Side-chain substitutions in a minibinder for a GIY-YIG endonuclease

The starting design is a 93-residue minibinder that sits against a strand and a helix of its target, a predicted GIY-YIG superfamily endonuclease from Gammaproteobacteria. All structures and binding effects here are computed, not measured.

Target: MLSPWFVYMVRTRQDTLYTGVTTDVDRRFSEHCQGGSKSARYLRGKAPLTLAWHQVVASKQQAMQLEYRVKRLPRRTKDKLVLGLLHLGDLFPEINLDSQVLEMGKSVE

Starting binder: VLIDLKDLEAVRKGKRKRKAERNFKRFLRNLKKGKAVTLVKRTEDGQYVALGFIKFDKKKRLVLYRDDKEYESKKKGLTPKEILEFIFEVLSQ

Here is the predicted structure of the unmutated complex.
Amino acid sequence: MLSPWFVYMVRTRQDTLYTGVTTDVDRRFSEHCQGGSKSARYLRGKAPLTLAWHQVVASKQQAMQLEYRVKRLPRRTKDKLVLGLLHLGDLFPEINLDSQVLEMGKSVE
Amino acid sequence: VLIDLKDLEAVRKGKRKRKAERNFKRFLRNLKKGKAVTLVKRTEDGQYVALGFIKFDKKKRLVLYRDDKEYESKKKGLTPKEILEFIFEVLSQ
Repeated sequence: MLSPWFVYMVRTRQDTLYTGVTTDVDRRFSEHCQGGSKSARYLRGKAPLTLAWHQVVASKQQAMQLEYRVKRLPRRTKDKLVLGLLHLGDLFPEINLDSQVLEMGKSVE
Repeated sequence: VLIDLKDLEAVRKGKRKRKAERNFKRFLRNLKKGKAVTLVKRTEDGQYVALGFIKFDKKKRLVLYRDDKEYESKKKGLTPKEILEFIFEVLSQ
């Protein structure tokens, strides 16, 4: 079983959105919050940070493609993703996301 | 490593919630390993806001970092209860 990959967005105190990828969202977000050498340079000094959104994806390759595309979306579109008004499948239908199975395995409400 | 403030509140108030107790034990284990743990609060719409982070410093005192300030415990060797009291005292400021 392969490690899951995630695309995620972090909101800064200045209300800007940073996009990244990881295999462990809690670890990566904590690294950003601590502000050390593992924190993204863009996020340093911009606390408090909010983990605004994340999405499991099928592979590392897909995560990297989606990071590139999501980071370049208009802010209004990113806000819709954060609010759950849009999903990656709505924006990028050519990308095969098996999110139902992975989301159920990650999140039980 | 994150810890949700809700879990810390449940443990402090003596509520017997299995998930909160498990998460608190993991929190204590990470602190003893020398790792920093990020304190978070979940918003109504499900986002996690970081309140700060906490670790033991080189002098073995508990230090909470919030808004570019450091809050240090008055003594070393805090019990789990004292750790909780320290966190909530600092966050109430």

The binder's third strand makes backbone hydrogen bonds through Tyr48 and Ala50 to target Leu51 and Leu49. Binder Leu2, Ala36, Thr38, Ala50 and Phe53 cover the helical face running from target Asp26 to Gln34. Each round alters the current lead, the best binder so far.

1. Leucine 2 goes to alanine and alanine 50 to valine. Leu2 touches target Asp26, Phe29 and Ser30, while Ala50 meets Phe29 and Cys33. Is binding up, down or flat? Prediction: Down, and the starting design stays. No reliable bound arrangement emerges. Lost packing at 2 or crowding at 50 could be responsible.

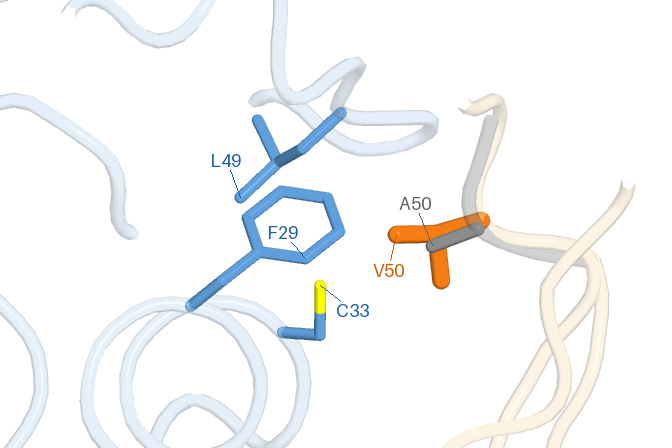
Alanine 50 to valine, overlaid on the earlier pose, with the old side chain gray, the new orange, and target Phe29, Cys33 and Leu49 blue. Each close-up shows one of several predicted models, with close polar atoms joined by dashes; some don't hold up in repeat predictions, and the text doesn't count them.

2. Phe53 rests on target Cys33 and Gln34. Is phenylalanine 53 to tyrosine one to keep or toss? Prediction: Keep; binding improves greatly, making this the current lead. Tyr53 lies against Gln34. Its hydroxyl may suit that polar neighborhood, though the contacts do not explain so large a gain.

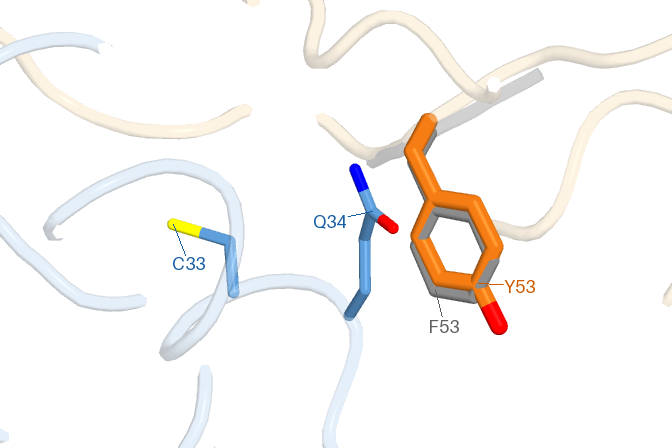
Phenylalanine 53 to tyrosine, beside target Cys33 and Gln34.

3. Tyr48 both packs against target Leu51 and pairs with its backbone. Could tyrosine 48 to glutamate tighten the hold? Prediction: No, a much looser hold. The binder's placement becomes uncertain, perhaps because a charged carboxylate makes a poor partner for leucine.

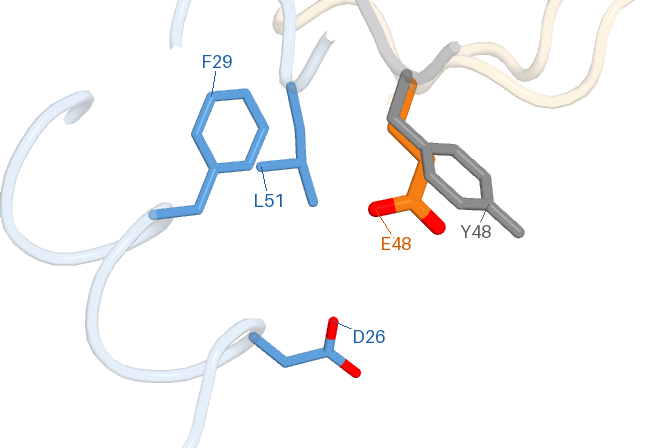
Tyrosine 48 to glutamate, near target Asp26, Phe29 and Leu51.

4. Tyr53 leans on target Gln34. Is tyrosine 53 to serine a gain-of-binding variant? Prediction: No, it loses binding heavily and has no dependable pose. Serine retains a hydroxyl, which suggests that the ring's reach and surface matter.

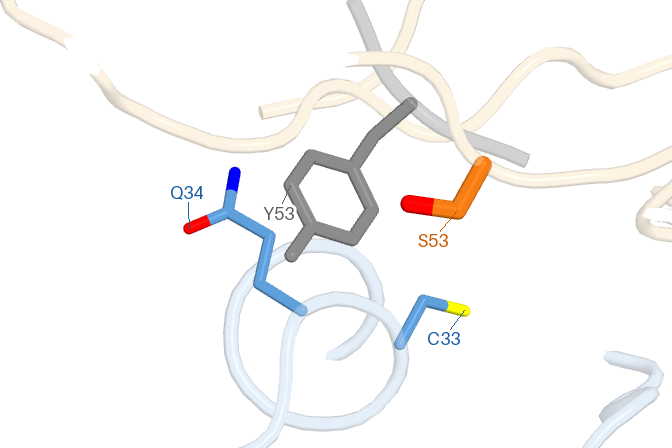
Tyrosine 53 to serine, with target Cys33 and Gln34.

5. In the current lead, Leu2 contacts target Asp26 and Phe29. Which way does binding move with leucine 2 to lysine? Prediction: Sharply down, with no clear docking position. Any attraction to Asp26 apparently fails to replace leucine's nonpolar fit against Phe29.

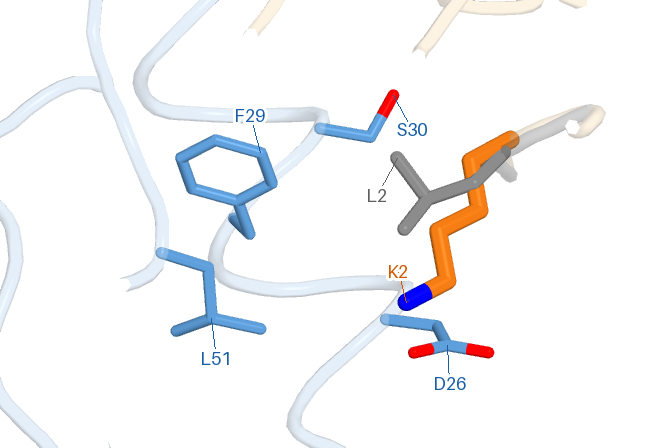
Leucine 2 to lysine, overlaid on the earlier pose near target Asp26, Phe29, Ser30 and Leu51.

6. Valine 1 goes to serine and leucine 2 to histidine. Val1's backbone hydrogen-bonds to target Ser30, and Leu2 touches Asp26 and Phe29. Keep or toss? Prediction: Toss; binding worsens greatly. The interface is left undefined. Histidine may be too polar here, although the two effects cannot be separated.

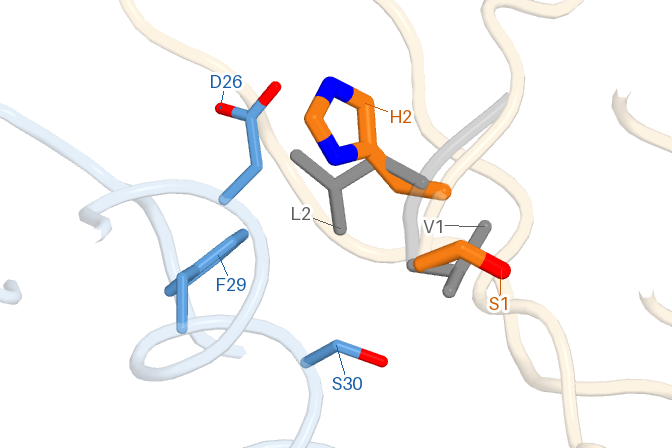
Valine 1 to serine and leucine 2 to histidine, overlaid on the earlier pose by target Asp26, Phe29 and Ser30.

7. Ala36, in a binder loop, sits against target Gln34. Could alanine 36 to leucine strengthen the grip? Prediction: No, the grip is far weaker. No convincing complex forms in the model, possibly because leucine needs more room than this spot offers.

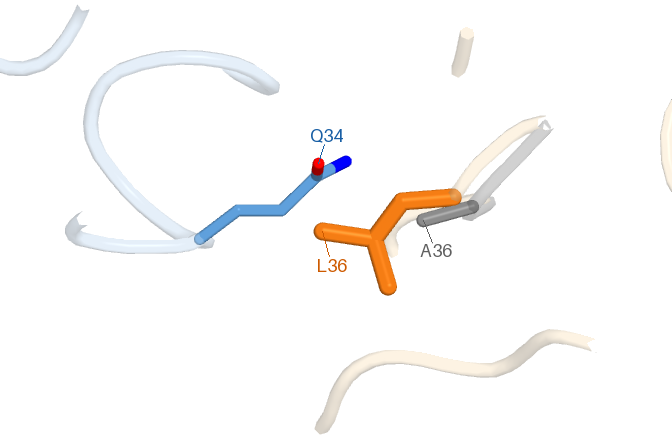
Alanine 36 to leucine, overlaid on the earlier pose beside target Gln34.

8. Two loop residues change: valine 1 to methionine and aspartate 45 to glutamate. Val1's backbone bonds to target Ser30, while Asp45 only grazes Leu83. Does the pair gain binding? Prediction: Yes, and both substitutions carry forward. Met1 keeps the backbone bond and Glu45 finds no lasting partner, so the contacts leave the gain unexplained.

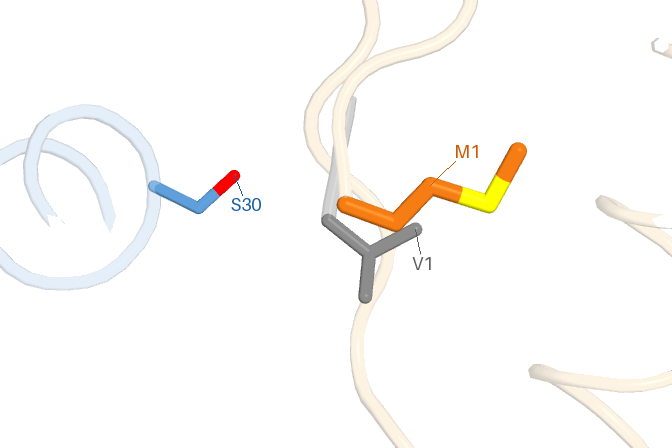
Valine 1 to methionine, next to target Ser30.

9. Alanine 36 goes to glycine and valine 49 to isoleucine. The original residues touch target Gln34 and Thr50, respectively. Up, down or flat? Prediction: Binding is far down, and the pose is uncertain. Glycine may loosen the loop, or isoleucine may crowd the paired strands.

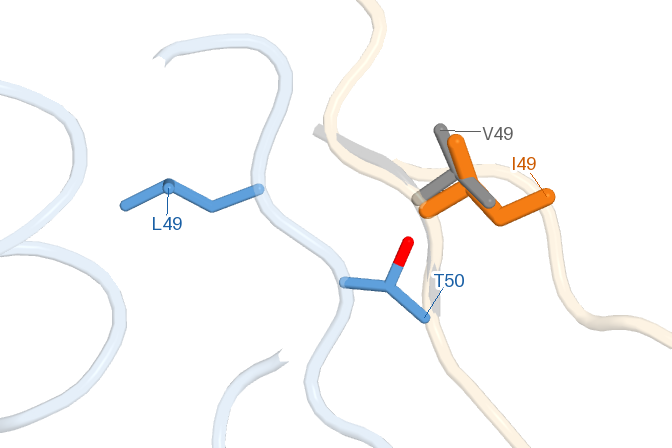
Valine 49 to isoleucine, alongside target Leu49 and Thr50.

10. Alanine 36 goes to arginine and glutamine 47 to lysine. Ala36 meets target Gln34; Gln47 hydrogen-bonds to target Arg11 and touches Thr50 and Ala52. Keep or toss? Prediction: Toss; binding is much worse, with no trustworthy placement. Lysine cannot accept a hydrogen bond from Arg11 and may repel it, while arginine may overfill position 36.

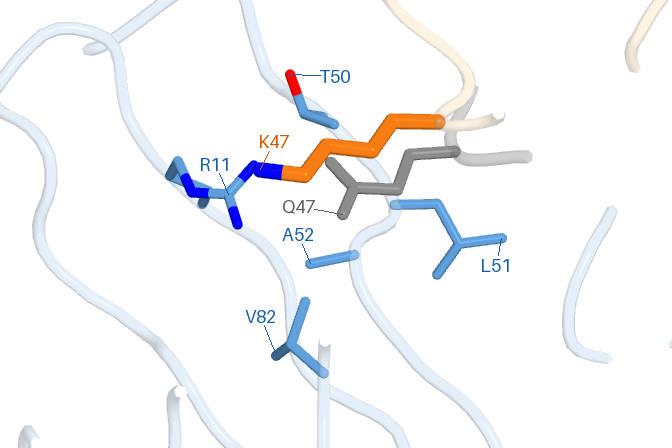
Glutamine 47 to lysine, overlaid on the earlier pose near target Arg11, Thr50 and Ala52.

11. Arg42, on the binder's second strand, packs against target Glu109 and forms a salt bridge with it. Could arginine 42 to histidine give a tighter hold? Prediction: No, a looser one. His42 makes no consistent target contact, probably because it is shorter and mostly uncharged.

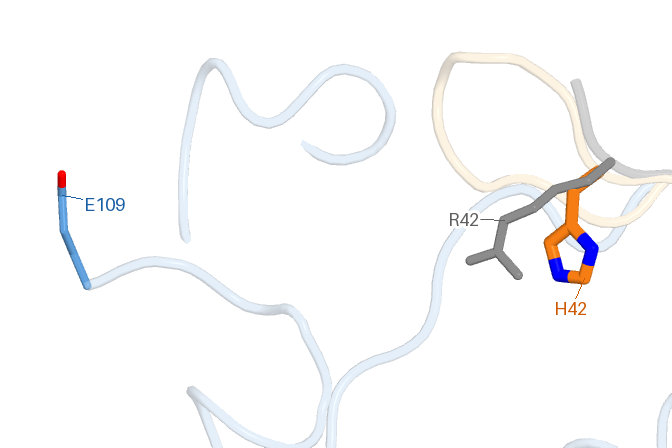
Arginine 42 to histidine, with target Glu109.

12. Methionine 1 goes to asparagine and glutamine 47 to phenylalanine. Met1's backbone bonds to target Ser30, and Gln47 bonds to Arg11. Does this count as a binding gain? Prediction: No, it is a large loss, and the binder has no settled position. Phenylalanine's inability to replace the Arg11 hydrogen bond is a plausible cause, though Asn1 may contribute.

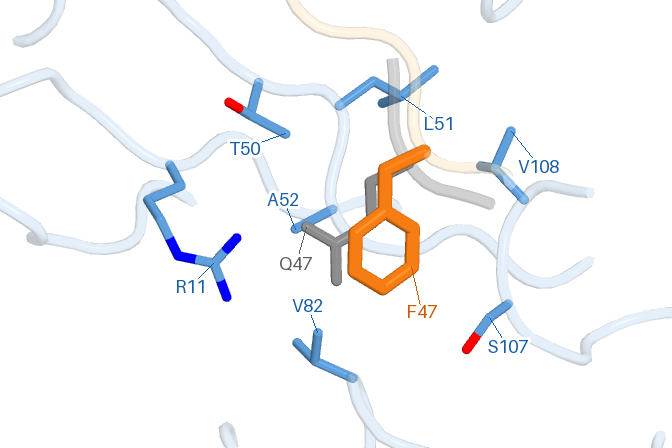
Glutamine 47 to phenylalanine, near target Arg11, Thr50 and Ala52.

13. Methionine 1 goes to tyrosine and alanine 50 to tryptophan. Met1 bonds to target Ser30, while Ala50 nestles against Phe29 and Cys33. Does binding rise, fall or hold steady? Prediction: It falls steeply, leaving no reliable contacts to read. Tryptophan's bulk could pry the strands apart, but it is not tested alone.

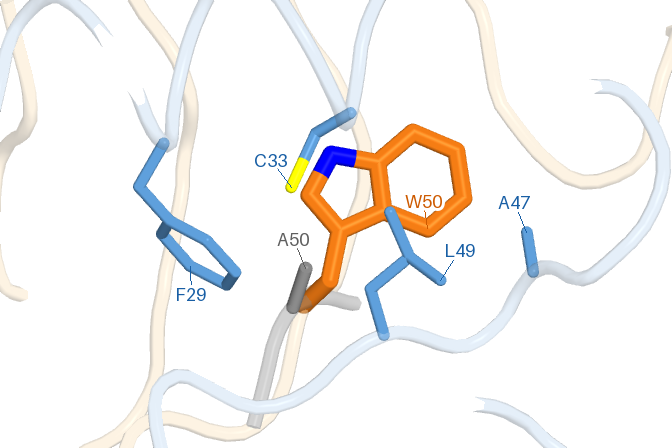
Alanine 50 to tryptophan, among target Phe29, Cys33, Ala47 and Leu49.

14. Methionine 1 goes to tyrosine and threonine 38 to asparagine. Both original residues hydrogen-bond to target Ser30, and Thr38 also packs against Ser30 and Cys33. Keep or toss? Prediction: Toss; binding drops greatly and docking is uncertain. Asparagine may fit the second strand less well, though Tyr1, shared with the previous round, could also be responsible.

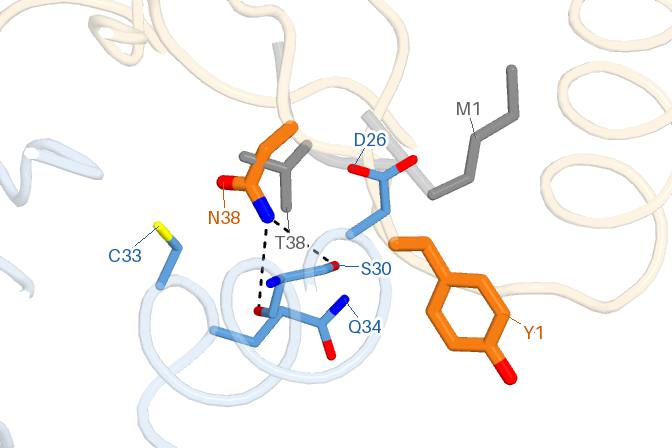
Methionine 1 to tyrosine and threonine 38 to asparagine, with target Asp26, Ser30, Cys33 and Gln34.

15. Tyr48 lies against target Leu51, their backbones hydrogen-bonded. Could tyrosine 48 to isoleucine tighten the hold? Prediction: Yes, a tighter hold, and this becomes the current lead. Ile48 preserves both interactions and also reaches target Phe29. Its branched, nonpolar side chain likely suits both the strand and this hydrophobic patch.

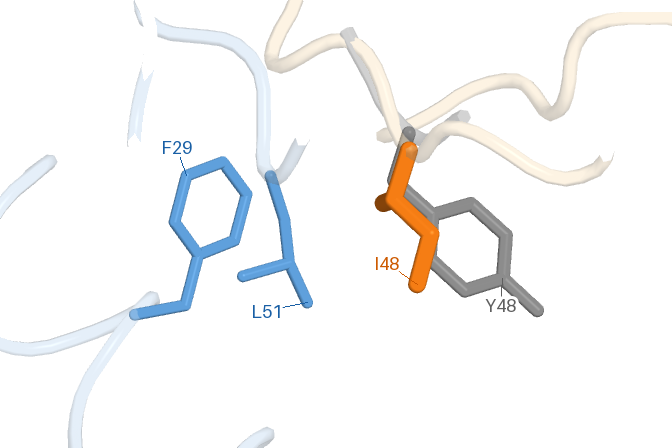
Tyrosine 48 to isoleucine, beside target Phe29 and Leu51.

16. Tyrosine 53 goes to threonine and aspartate 67 to tyrosine. Tyr53 now covers target Cys33 and Gln34, while loop residue Asp67 just brushes target Pro48. Is this a gain-of-binding variant? Prediction: No, it loses binding. Tyr67 settles against target Ala47 and Pro48, but Thr53 scarcely reaches the helix. The new loop contact seemingly cannot repay the lost ring.

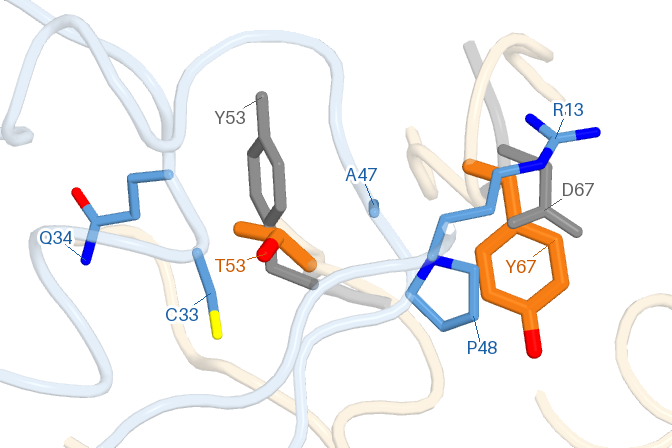
Tyrosine 53 to threonine and aspartate 67 to tyrosine, with target Cys33, Gln34, Ala47 and Pro48.

17. Leucine 2 goes to tyrosine and aspartate 67 to isoleucine. Leu2 contacts target Asp26, Phe29 and Ser30, and Asp67 skims Pro48. Up, down or flat? Prediction: Binding is far down, with no well-defined pose. Tyrosine may be too bulky for leucine's place, though Ile67 cannot be ruled out.

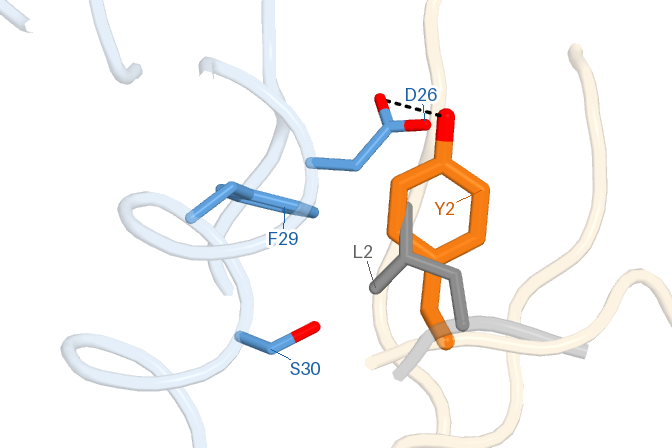
Leucine 2 to tyrosine, near target Asp26, Phe29 and Ser30.

The best design overall comes from round 15 and is predicted to bind far better than the start, with a confidently modelled interface. It carries valine 1 to methionine, aspartate 45 to glutamate, tyrosine 48 to isoleucine and phenylalanine 53 to tyrosine.

Final binder: MLIDLKDLEAVRKGKRKRKAERNFKRFLRNLKKGKAVTLVKRTEEGQIVALGYIKFDKKKRLVLYRDDKEYESKKKGLTPKEILEFIFEVLSQ

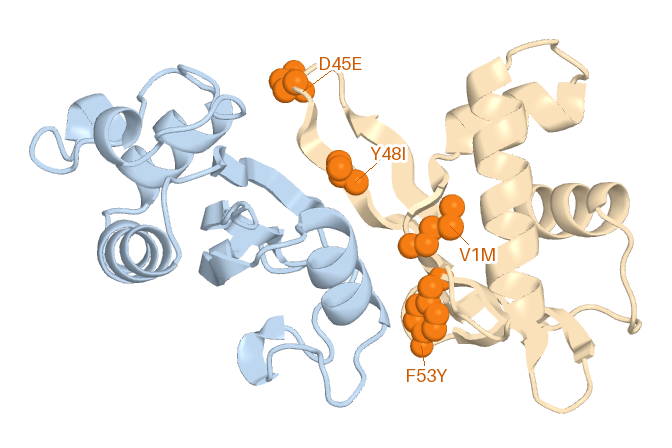
The final complex, with the target pale blue, the binder pale orange and side chains that differ from the start as orange spheres.

For this target, the predictions favor a binder strand paired with target Leu49 and Leu51, supported by close packing on the neighboring helix. Single substitutions give the clearest guidance on the binder: nonpolar isoleucine at 48 and leucine at 2 against target Phe29, a tyrosine ring at 53 and a small alanine at 36 beside target Gln34, and arginine at 42, which can reach target Glu109.

Paired substitutions more tentatively support keeping the binder's compact Val49 and Ala50, along with Thr38 and Gln47 as hydrogen-bond partners for target Ser30 and Arg11. The predictions argue against placing charge at 2 or 48, removing the ring at 53, and adding bulk at 36 or, probably, 50.